# Shaping a minibinder for a YopX domain protein

Our target is a YopX protein domain-containing protein, or possibly one domain of it.

Target sequence: MKTENIKFKAKKTLDGKWIKGDLVHHKDSDNVWMTDFEKRLTSPIDPSTICQFTGLKDCKGNEIWEHDLLQSRETRAISEVVWDENGGFIIKNSAGGGYLLNFLGSILSVFNFKVVGNKFDKEK

The site combines strands, loops and a short helical stretch. On one side, the target offers T75, R76 and A77; on the other, the hydrophobic L100, F111 and F113.

We begin with this 66-residue minibinder: GPEELEDQTLHVTNSRGIPFRIRMRIPKSFPLEDLKQIYPNDPDLFMMQLIIELKQSGSEYEIEEQ

Here is the predicted structure of the unmutated complex.
Amino acid sequence: MKTENIKFKAKKTLDGKWIKGDLVHHKDSDNVWMTDFEKRLTSPIDPSTICQFTGLKDCKGNEIWEHDLLQSRETRAISEVVWDENGGFIIKNSAGGGYLLNFLGSILSVFNFKVVGNKFDKEK
Amino acid sequence: GPEELEDQTLHVTNSRGIPFRIRMRIPKSFPLEDLKQIYPNDPDLFMMQLIIELKQSGSEYEIEEQ
């Protein structure tokens, strides 16, 4: 297990901005917090926005995170990275409910994926 | 003798309206009709899963954006 791959990001409740680092659960509180990698900021976060690092990178070397949107060069399709209850990261149709039958890690050599966003990025 | 290969051509328009032509040489055992049943209304996932199956079977194929 590589400790550099055990990391999370989430939206801070105070300003809605991303924080990346360590997820902190307090036994006596319903609040969930994150401490950034440089340990200069500890902030409450929205638990519904927690994204785990997959340990994988796209074809440009960008880290792939849970709920990232990936675009395949080959099909131009945009898909969402999700955790499957059977114990792995998969991709699903970003507009629908369907899933590919293979784990993300097994298909990175098949498609030239690029990260194009994250589900929790809100833009108008 | 070896399993006979068949030439197949599919025309698929993805969810963004981009038309593709997919040409392949596949054995009768290739699960093409099963893939159509798994993804009857999702051309994006259909195309991606088809490519995975083609590569895993070692089949010759080409995909051309029209």
């Amino acid at each position: 297990m590589k400790t550099e791959n055990i990391k999370f990001k989430a939206k801070k409740t105070l300003d809605g901005k991303w924080i990346k680092g360590d997820l902190v659960h307090h036994k006596d509180s319903d609040n969930v917090w994150m401490t950034d990698f440089e340990k200069r900021l500890t902030s409450p976060i929205d638990p519904s926005t927690i994204c785990q690092f997959t340990g994988l990178k796209d074809c440009k070397g960008n880290e792939i995170w849970e709920h990232d949107l990936l675009q395949s060069r080959e099909t131009r399709a945009i898909s969402e990275v999700v955790w499957d209850e059977n114990g792995g990261f998969i991709i699903k149709n970003s507009a629908g409910g369907g899933y590919l039958l293979n784990f993300l890690g097994s298909i990175l050599s098949v498609f030239n994926f690029k990260v194009v966003g994250n589900k929790f990025d809100k833009e108008k | 003798g070896p399993e006979e290969l068949e030439d197949q051509t599919l025309h698929v328009t993805n969810s963004r309206g981009i038309p593709f032509r997919i040409r392949m040489r596949i054995p009768k055992s290739f699960p093409l009709e099963d893939l159509k049943q798994i993804y009857p209304n999702d051309p994006d996932l259909f195309m991606m899963q088809l490519i995975i199956e083609l590569k895993q079977s070692g089949s010759e194929y080409e995909i051309e954006e029209q």

Its second helix lies across the site, while its strands meet target T75 and R76. All structures and binding effects here are computed, and none is measured at the bench.

## 1. R16W and Y39I

With R16W and Y39I, predicted affinity falls sharply. Binder loop residue R16 only grazes target Q71, R76 and I78, while Y39, in the binder's first helix, hydrogen-bonds to the backbone of target Y99. Isoleucine has no hydroxyl for that bond, and tryptophan adds bulk. Either could matter, but the mutant has no reliable pose to inspect.

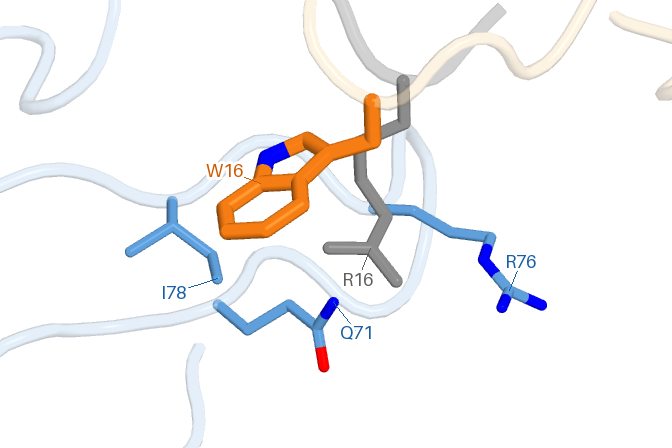
R16W beside target Q71, R76 and I78, with the old side chain gray, the new one orange and target residues blue. Here and below, any dashes link polar atoms that lie close in one sampled model; a bond that most other predictions lack is treated as absent in the text.

## 2. R16K, I18R and K55A

The mutant carrying R16K, I18R and K55A is predicted to bind far worse than the start. In the original, I18 on the binder's second strand rests against target R76, and helical K55 against target V110. No dependable pose emerges, but arginine beside arginine may repel, and alanine may be too short to reach.

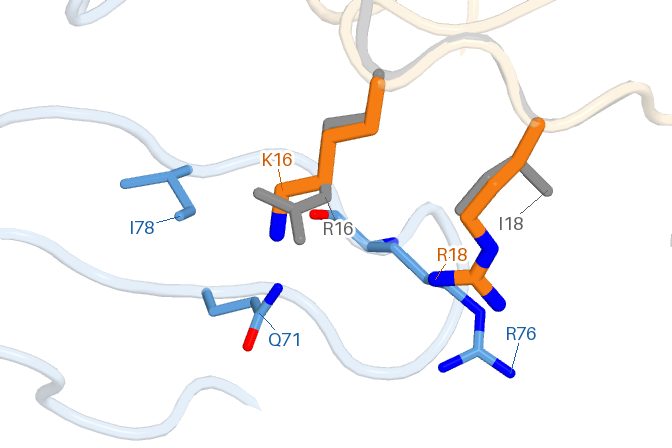
R16K and I18R, overlaid on the earlier design's pose, near target Q71, R76 and I78.

## 3. R16Y and I63L

Now take R16Y with I63L: computed binding goes up. Where arginine made glancing contact, tyrosine lies against target A77 and hydrogen-bonds to the backbone of target I78. On the binder's third strand, L63 reaches target E74, whereas isoleucine had no lasting partner. Either gain may contribute, and this mutant becomes the current lead.

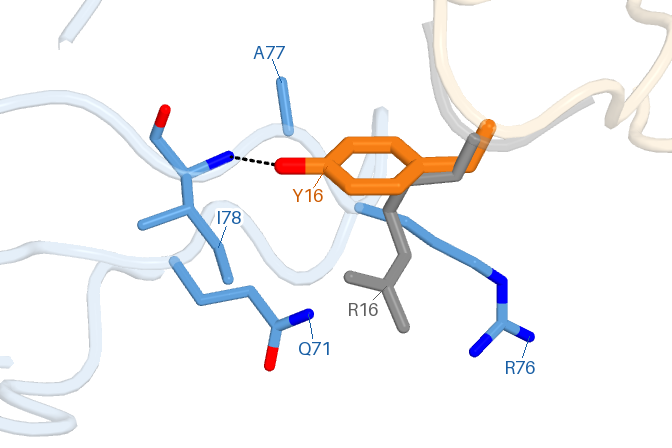
R16Y with target Q71, R76, A77 and I78.

## 4. M47S

M47S alone makes predicted affinity decrease steeply. This methionine extends from the binder's second helix to target T75, and with serine the complex cannot be placed with confidence. A small polar side chain probably leaves a gap, at the interface or within the binder.

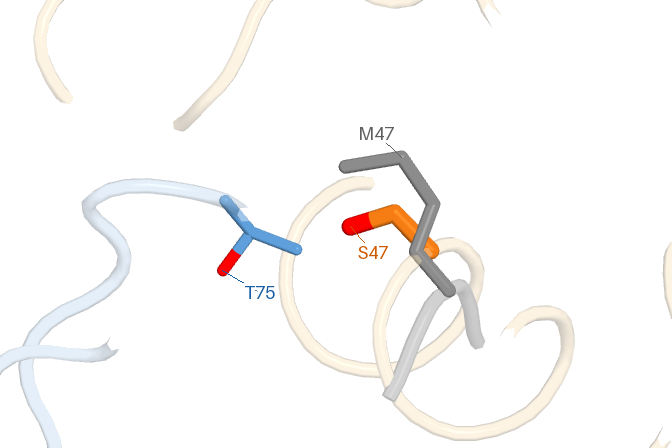
M47S next to target T75.

## 5. Y16Q

With Y16Q, predicted affinity rises. The binder's loop gives up its contacts with target A77 and I78 for a hydrogen bond to the backbone of target R76. A flexible amide may suit this stretch of backbone better than the ring does. The current lead now carries Q16 and L63.

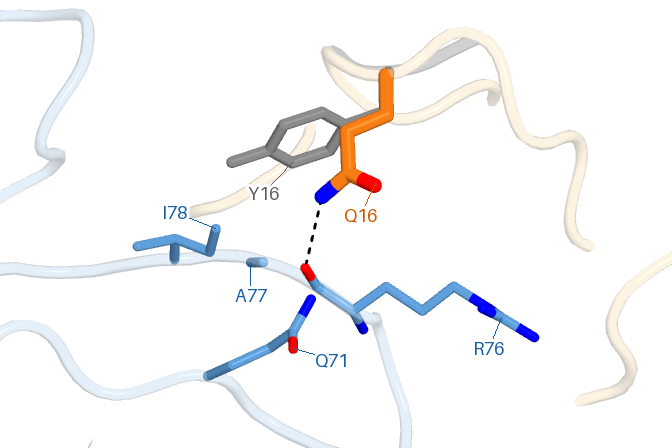
Y16Q among target Q71, R76, A77 and I78.

## 6. L5T and Q16Y

Combining L5T with Q16Y is inferior by the score. Tyrosine trades the bond to target R76 for packing against target A77 and I78 and a bond to the latter's backbone. Undoing the previous gain could explain the decline, although binder loop position 5, which has no stable target contact in either form, may also contribute.

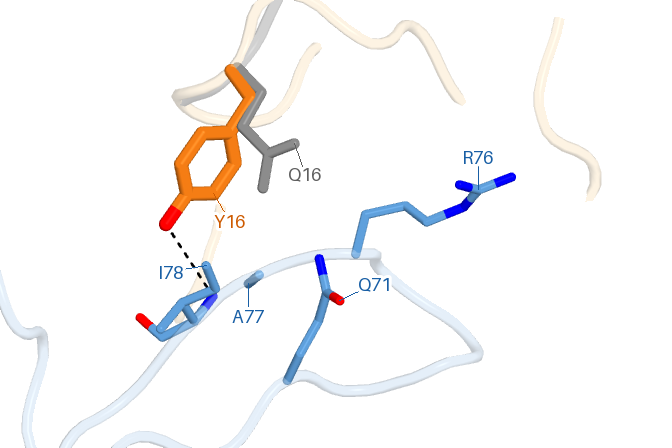
Q16Y alongside target Q71, R76, A77 and I78.

## 7. E6V, M47L and L63I

E6V, M47L and L63I together send computed binding down. Leucine at binder position 47 still meets target T75, now joined by binder M48, and position 6 on the first strand stays out of the interface. The visible loss is the contact between binder position 63 and target E74, a plausible cause that this mutant does not isolate.

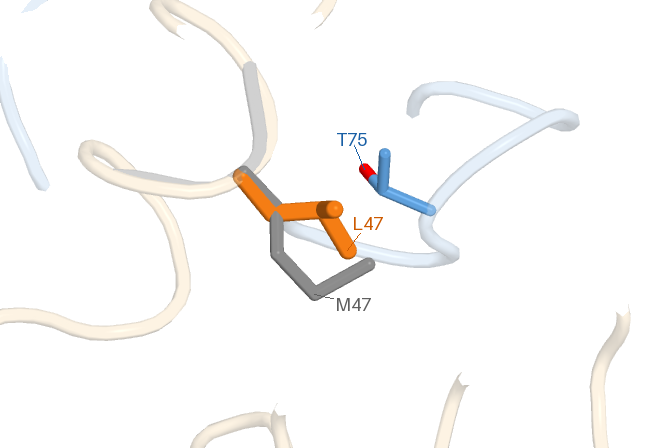
M47L beside target T75.

## 8. I52R, Q56L and E65Q

For I52R, Q56L and E65Q, predicted affinity falls a long way. In the current lead, helical I52 nestles among target L100, N102, I107 and F111, while binder Q56 just brushes target N102. Third-strand E65 forms a salt bridge with target R76. Without a trustworthy pose, we can only infer a cost from putting charge in a greasy patch, removing the ion pair, or both.

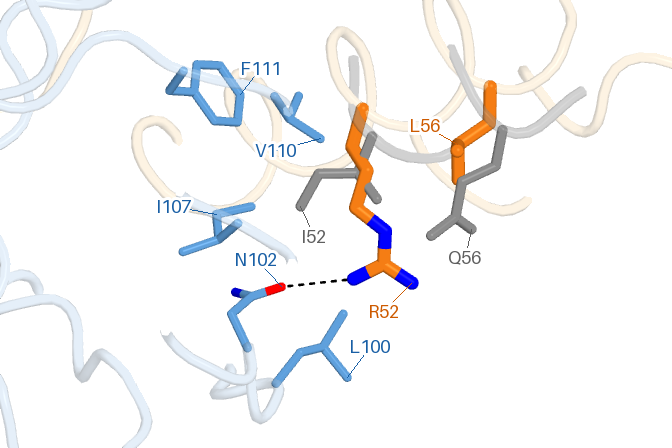
I52R and Q56L with target L100, N102, I107, V110 and F111.

## 9. L5T and N41D

Pair L5T with N41D, and the mutant is predicted to bind worse. Neither the loop position nor the first-helix position engages the target steadily, before or after, yet binder I52 loses touch with target L100. The effect may be indirect; the contacts do not reveal its source.

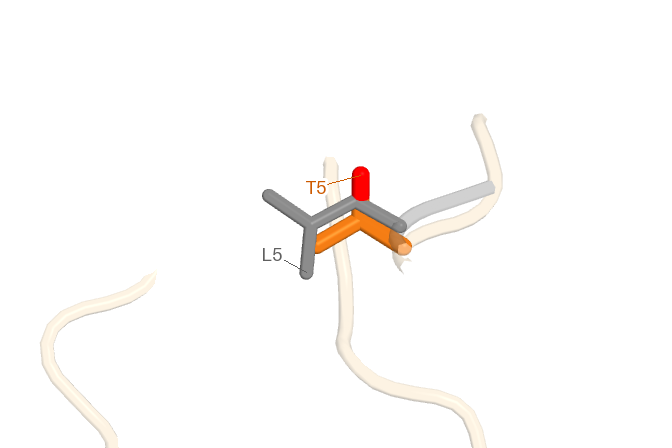
L5T, with no target residue near enough to draw.

## 10. Q16Y, K36M and P40K

With Q16Y, K36M and P40K, predicted affinity increases. In place of glutamine's bond to target R76, tyrosine contacts target A77, I78 and A95 and bonds to the I78 backbone. Binder positions 36 and 40, in the first helix, still have no regular target partner.

The interface also shifts. Binder D42 gains contact with target G96 and a backbone hydrogen bond to target G98, and binder M48 reaches target I91. Binder D42 and L45 stop packing against target N93, and binder Y39 loses its bond to target Y99.

Why should tyrosine work now, when glutamine beats it in the direct comparison? Perhaps the helix substitutions change how the binder sits. All three pass into the current lead, alongside L63.

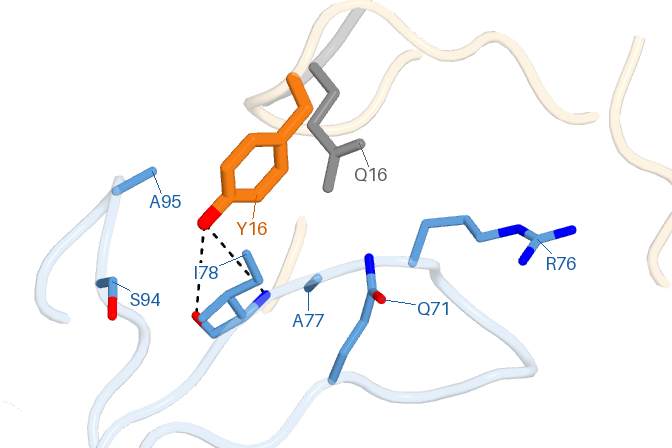
Q16Y with target Q71, R76, A77, I78, S94 and A95.

## 11. Y16P, I18L and L45I

The combination of Y16P, I18L and L45I is far inferior by the score. Proline merely skims target T75, R76 and A77, losing tyrosine's packing and hydrogen bond. Binder L18 keeps the contact with target R76. Helical I45 retains target G98 and L100 and adds N93 and Y99, while binder D42 shifts its packing from target G96 to N93. Proline is the likeliest suspect, though it is not tested alone.

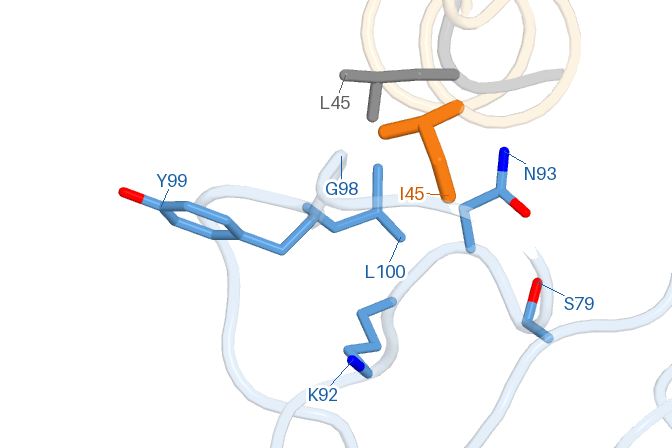
L45I amid target S79, K92, N93, G98, Y99 and L100.

## 12. N14H and D42Q

After N14H and D42Q, computed binding goes down dramatically. First-strand N14 and loop residue D42 hydrogen-bond to the target backbone, at T75 and G98 respectively. Such bonds demand precise geometry, which larger side chains may spoil, but the mutant's placement is too uncertain to check.

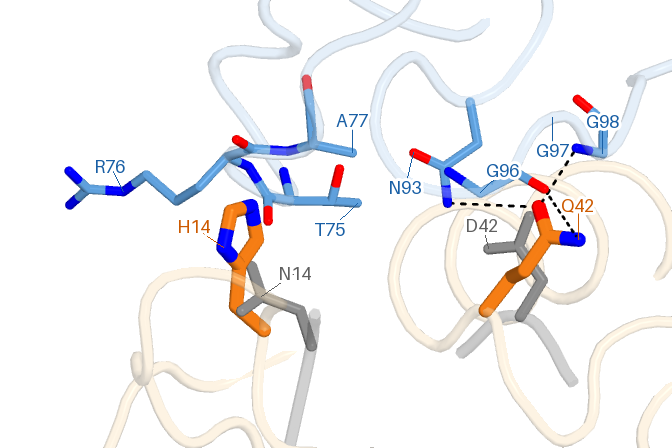
N14H and D42Q near target T75, R76, A77, N93 and G96 through G98.

## 13. M47L, M48N and I52M

Three second-helix substitutions, M47L, M48N and I52M, leave the mutant predicted to bind much worse. In the current lead, M47 meets target T75, M48 covers target I91, L100, F111 and F113, and I52 shares target L100 and F111. No convincing pose remains. Polar asparagine seems the poorest match for that oily surface, though the others may add to the cost.

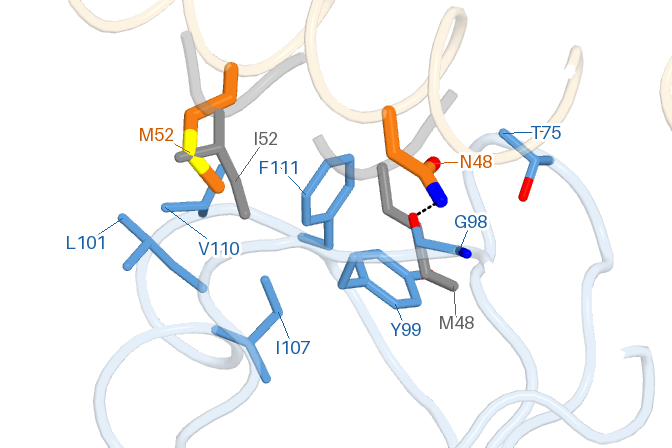
M48N and I52M with target residues including T75, Y99, I107, V110 and F111.

## 14. S15G

S15G by itself brings a large fall in predicted affinity. The loop serine lightly touches target A95 and G96; glycine brushes only A95, and binder Q49 loses its packing against target L100. These modest changes hardly explain the size of the fall. Glycine may loosen the backbone between binder N14 and Y16.

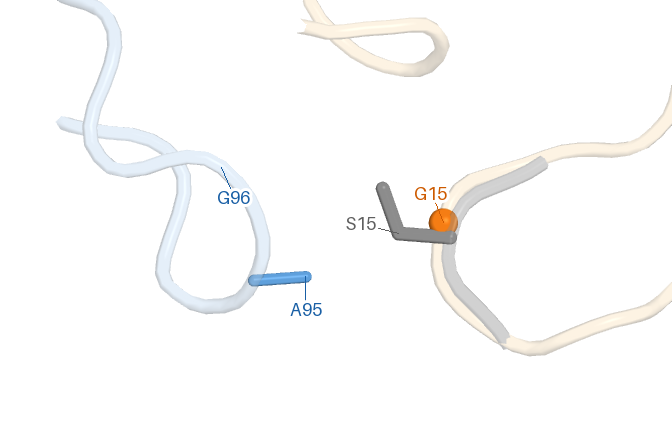
S15G beside target A95 and G96.

## 15. S15T and I52T

With S15T and I52T, predicted affinity decreases greatly, and no pose is well supported. Binder S15 only skirts the target, whereas binder I52 presses against target L100 and F111. Smaller, polar threonine would probably cover that patch poorly, and branching at position 15 might also strain the binder's loop.

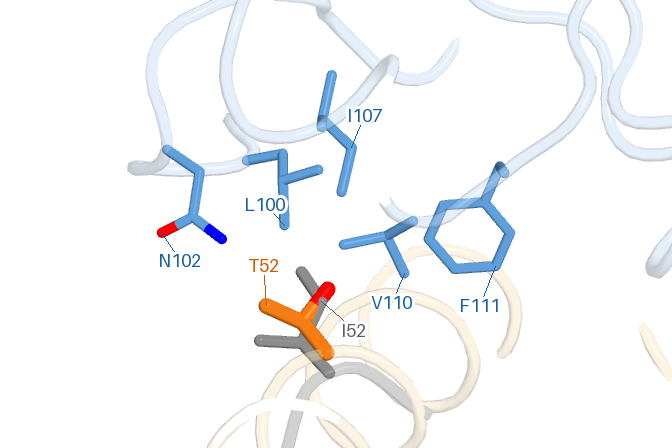
I52T with target L100, N102, I107, V110 and F111.

## 16. D44S and L45K

D44S with L45K drives computed binding far down. In the binder's second helix, D44 lies against target A77 and N93, and L45 against target G98 and L100. The mutant cannot be positioned reliably, but serine may lose reach, and lysine would bring charge to a nonpolar contact.

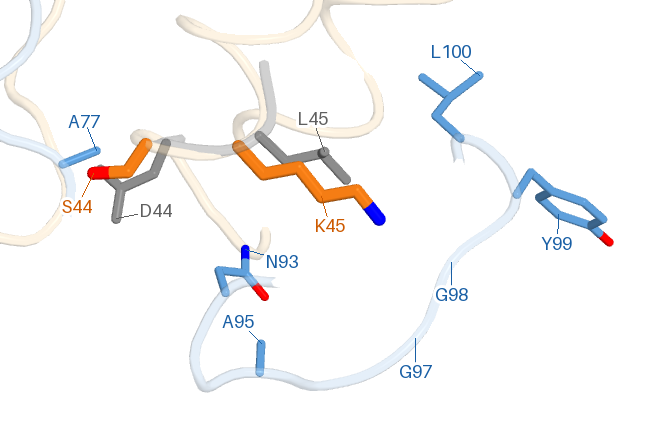
L45K and D44S near target A77, N93, A95 and G97 through L100.

## What this target wants

The best design is mutant 10, which carries R16Y, K36M, P40K and I63L relative to the start. It is predicted to bind far better than the start, with a confidently modelled interface.

Final sequence: GPEELEDQTLHVTNSYGIPFRIRMRIPKSFPLEDLMQIYKNDPDLFMMQLIIELKQSGSEYELEEQ

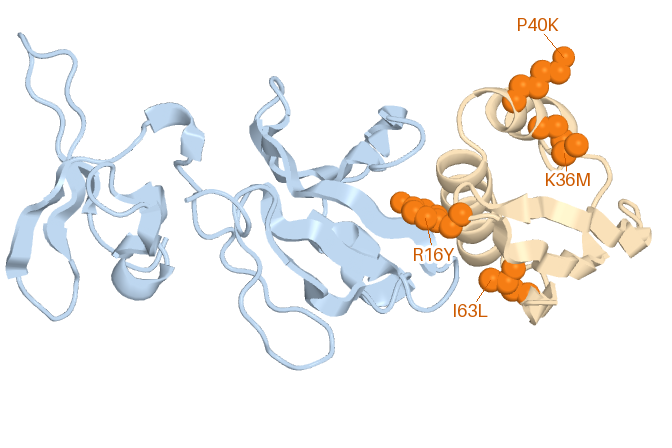
The final complex, with the target pale blue, the binder pale orange and side chains that differ from the start as orange spheres.

The predictions favor a hydrophobic face on the binder's second helix, with L45, M48, I51 and I52 covering the patch around target L100 and F111. They also favor a sizeable nonpolar side chain, here M47, against target T75.

Around that core, binder N14 and D42 supply short polar groups for target backbone bonds. Binder I18 and E65 meet target R76 with packing and opposite charge, and binder L63 reaches target E74. Binder position 16 does best with a side chain that bonds to the target backbone: glutamine with the original first helix, or tyrosine in the best design, accompanied by M36 and K40.

The clearest things to avoid in the binder are serine at 47 and glycine at 15, each costly alone. Combined substitutions also caution against proline at 16, positive charge at 18, and polar or charged side chains at 45, 48 and 52.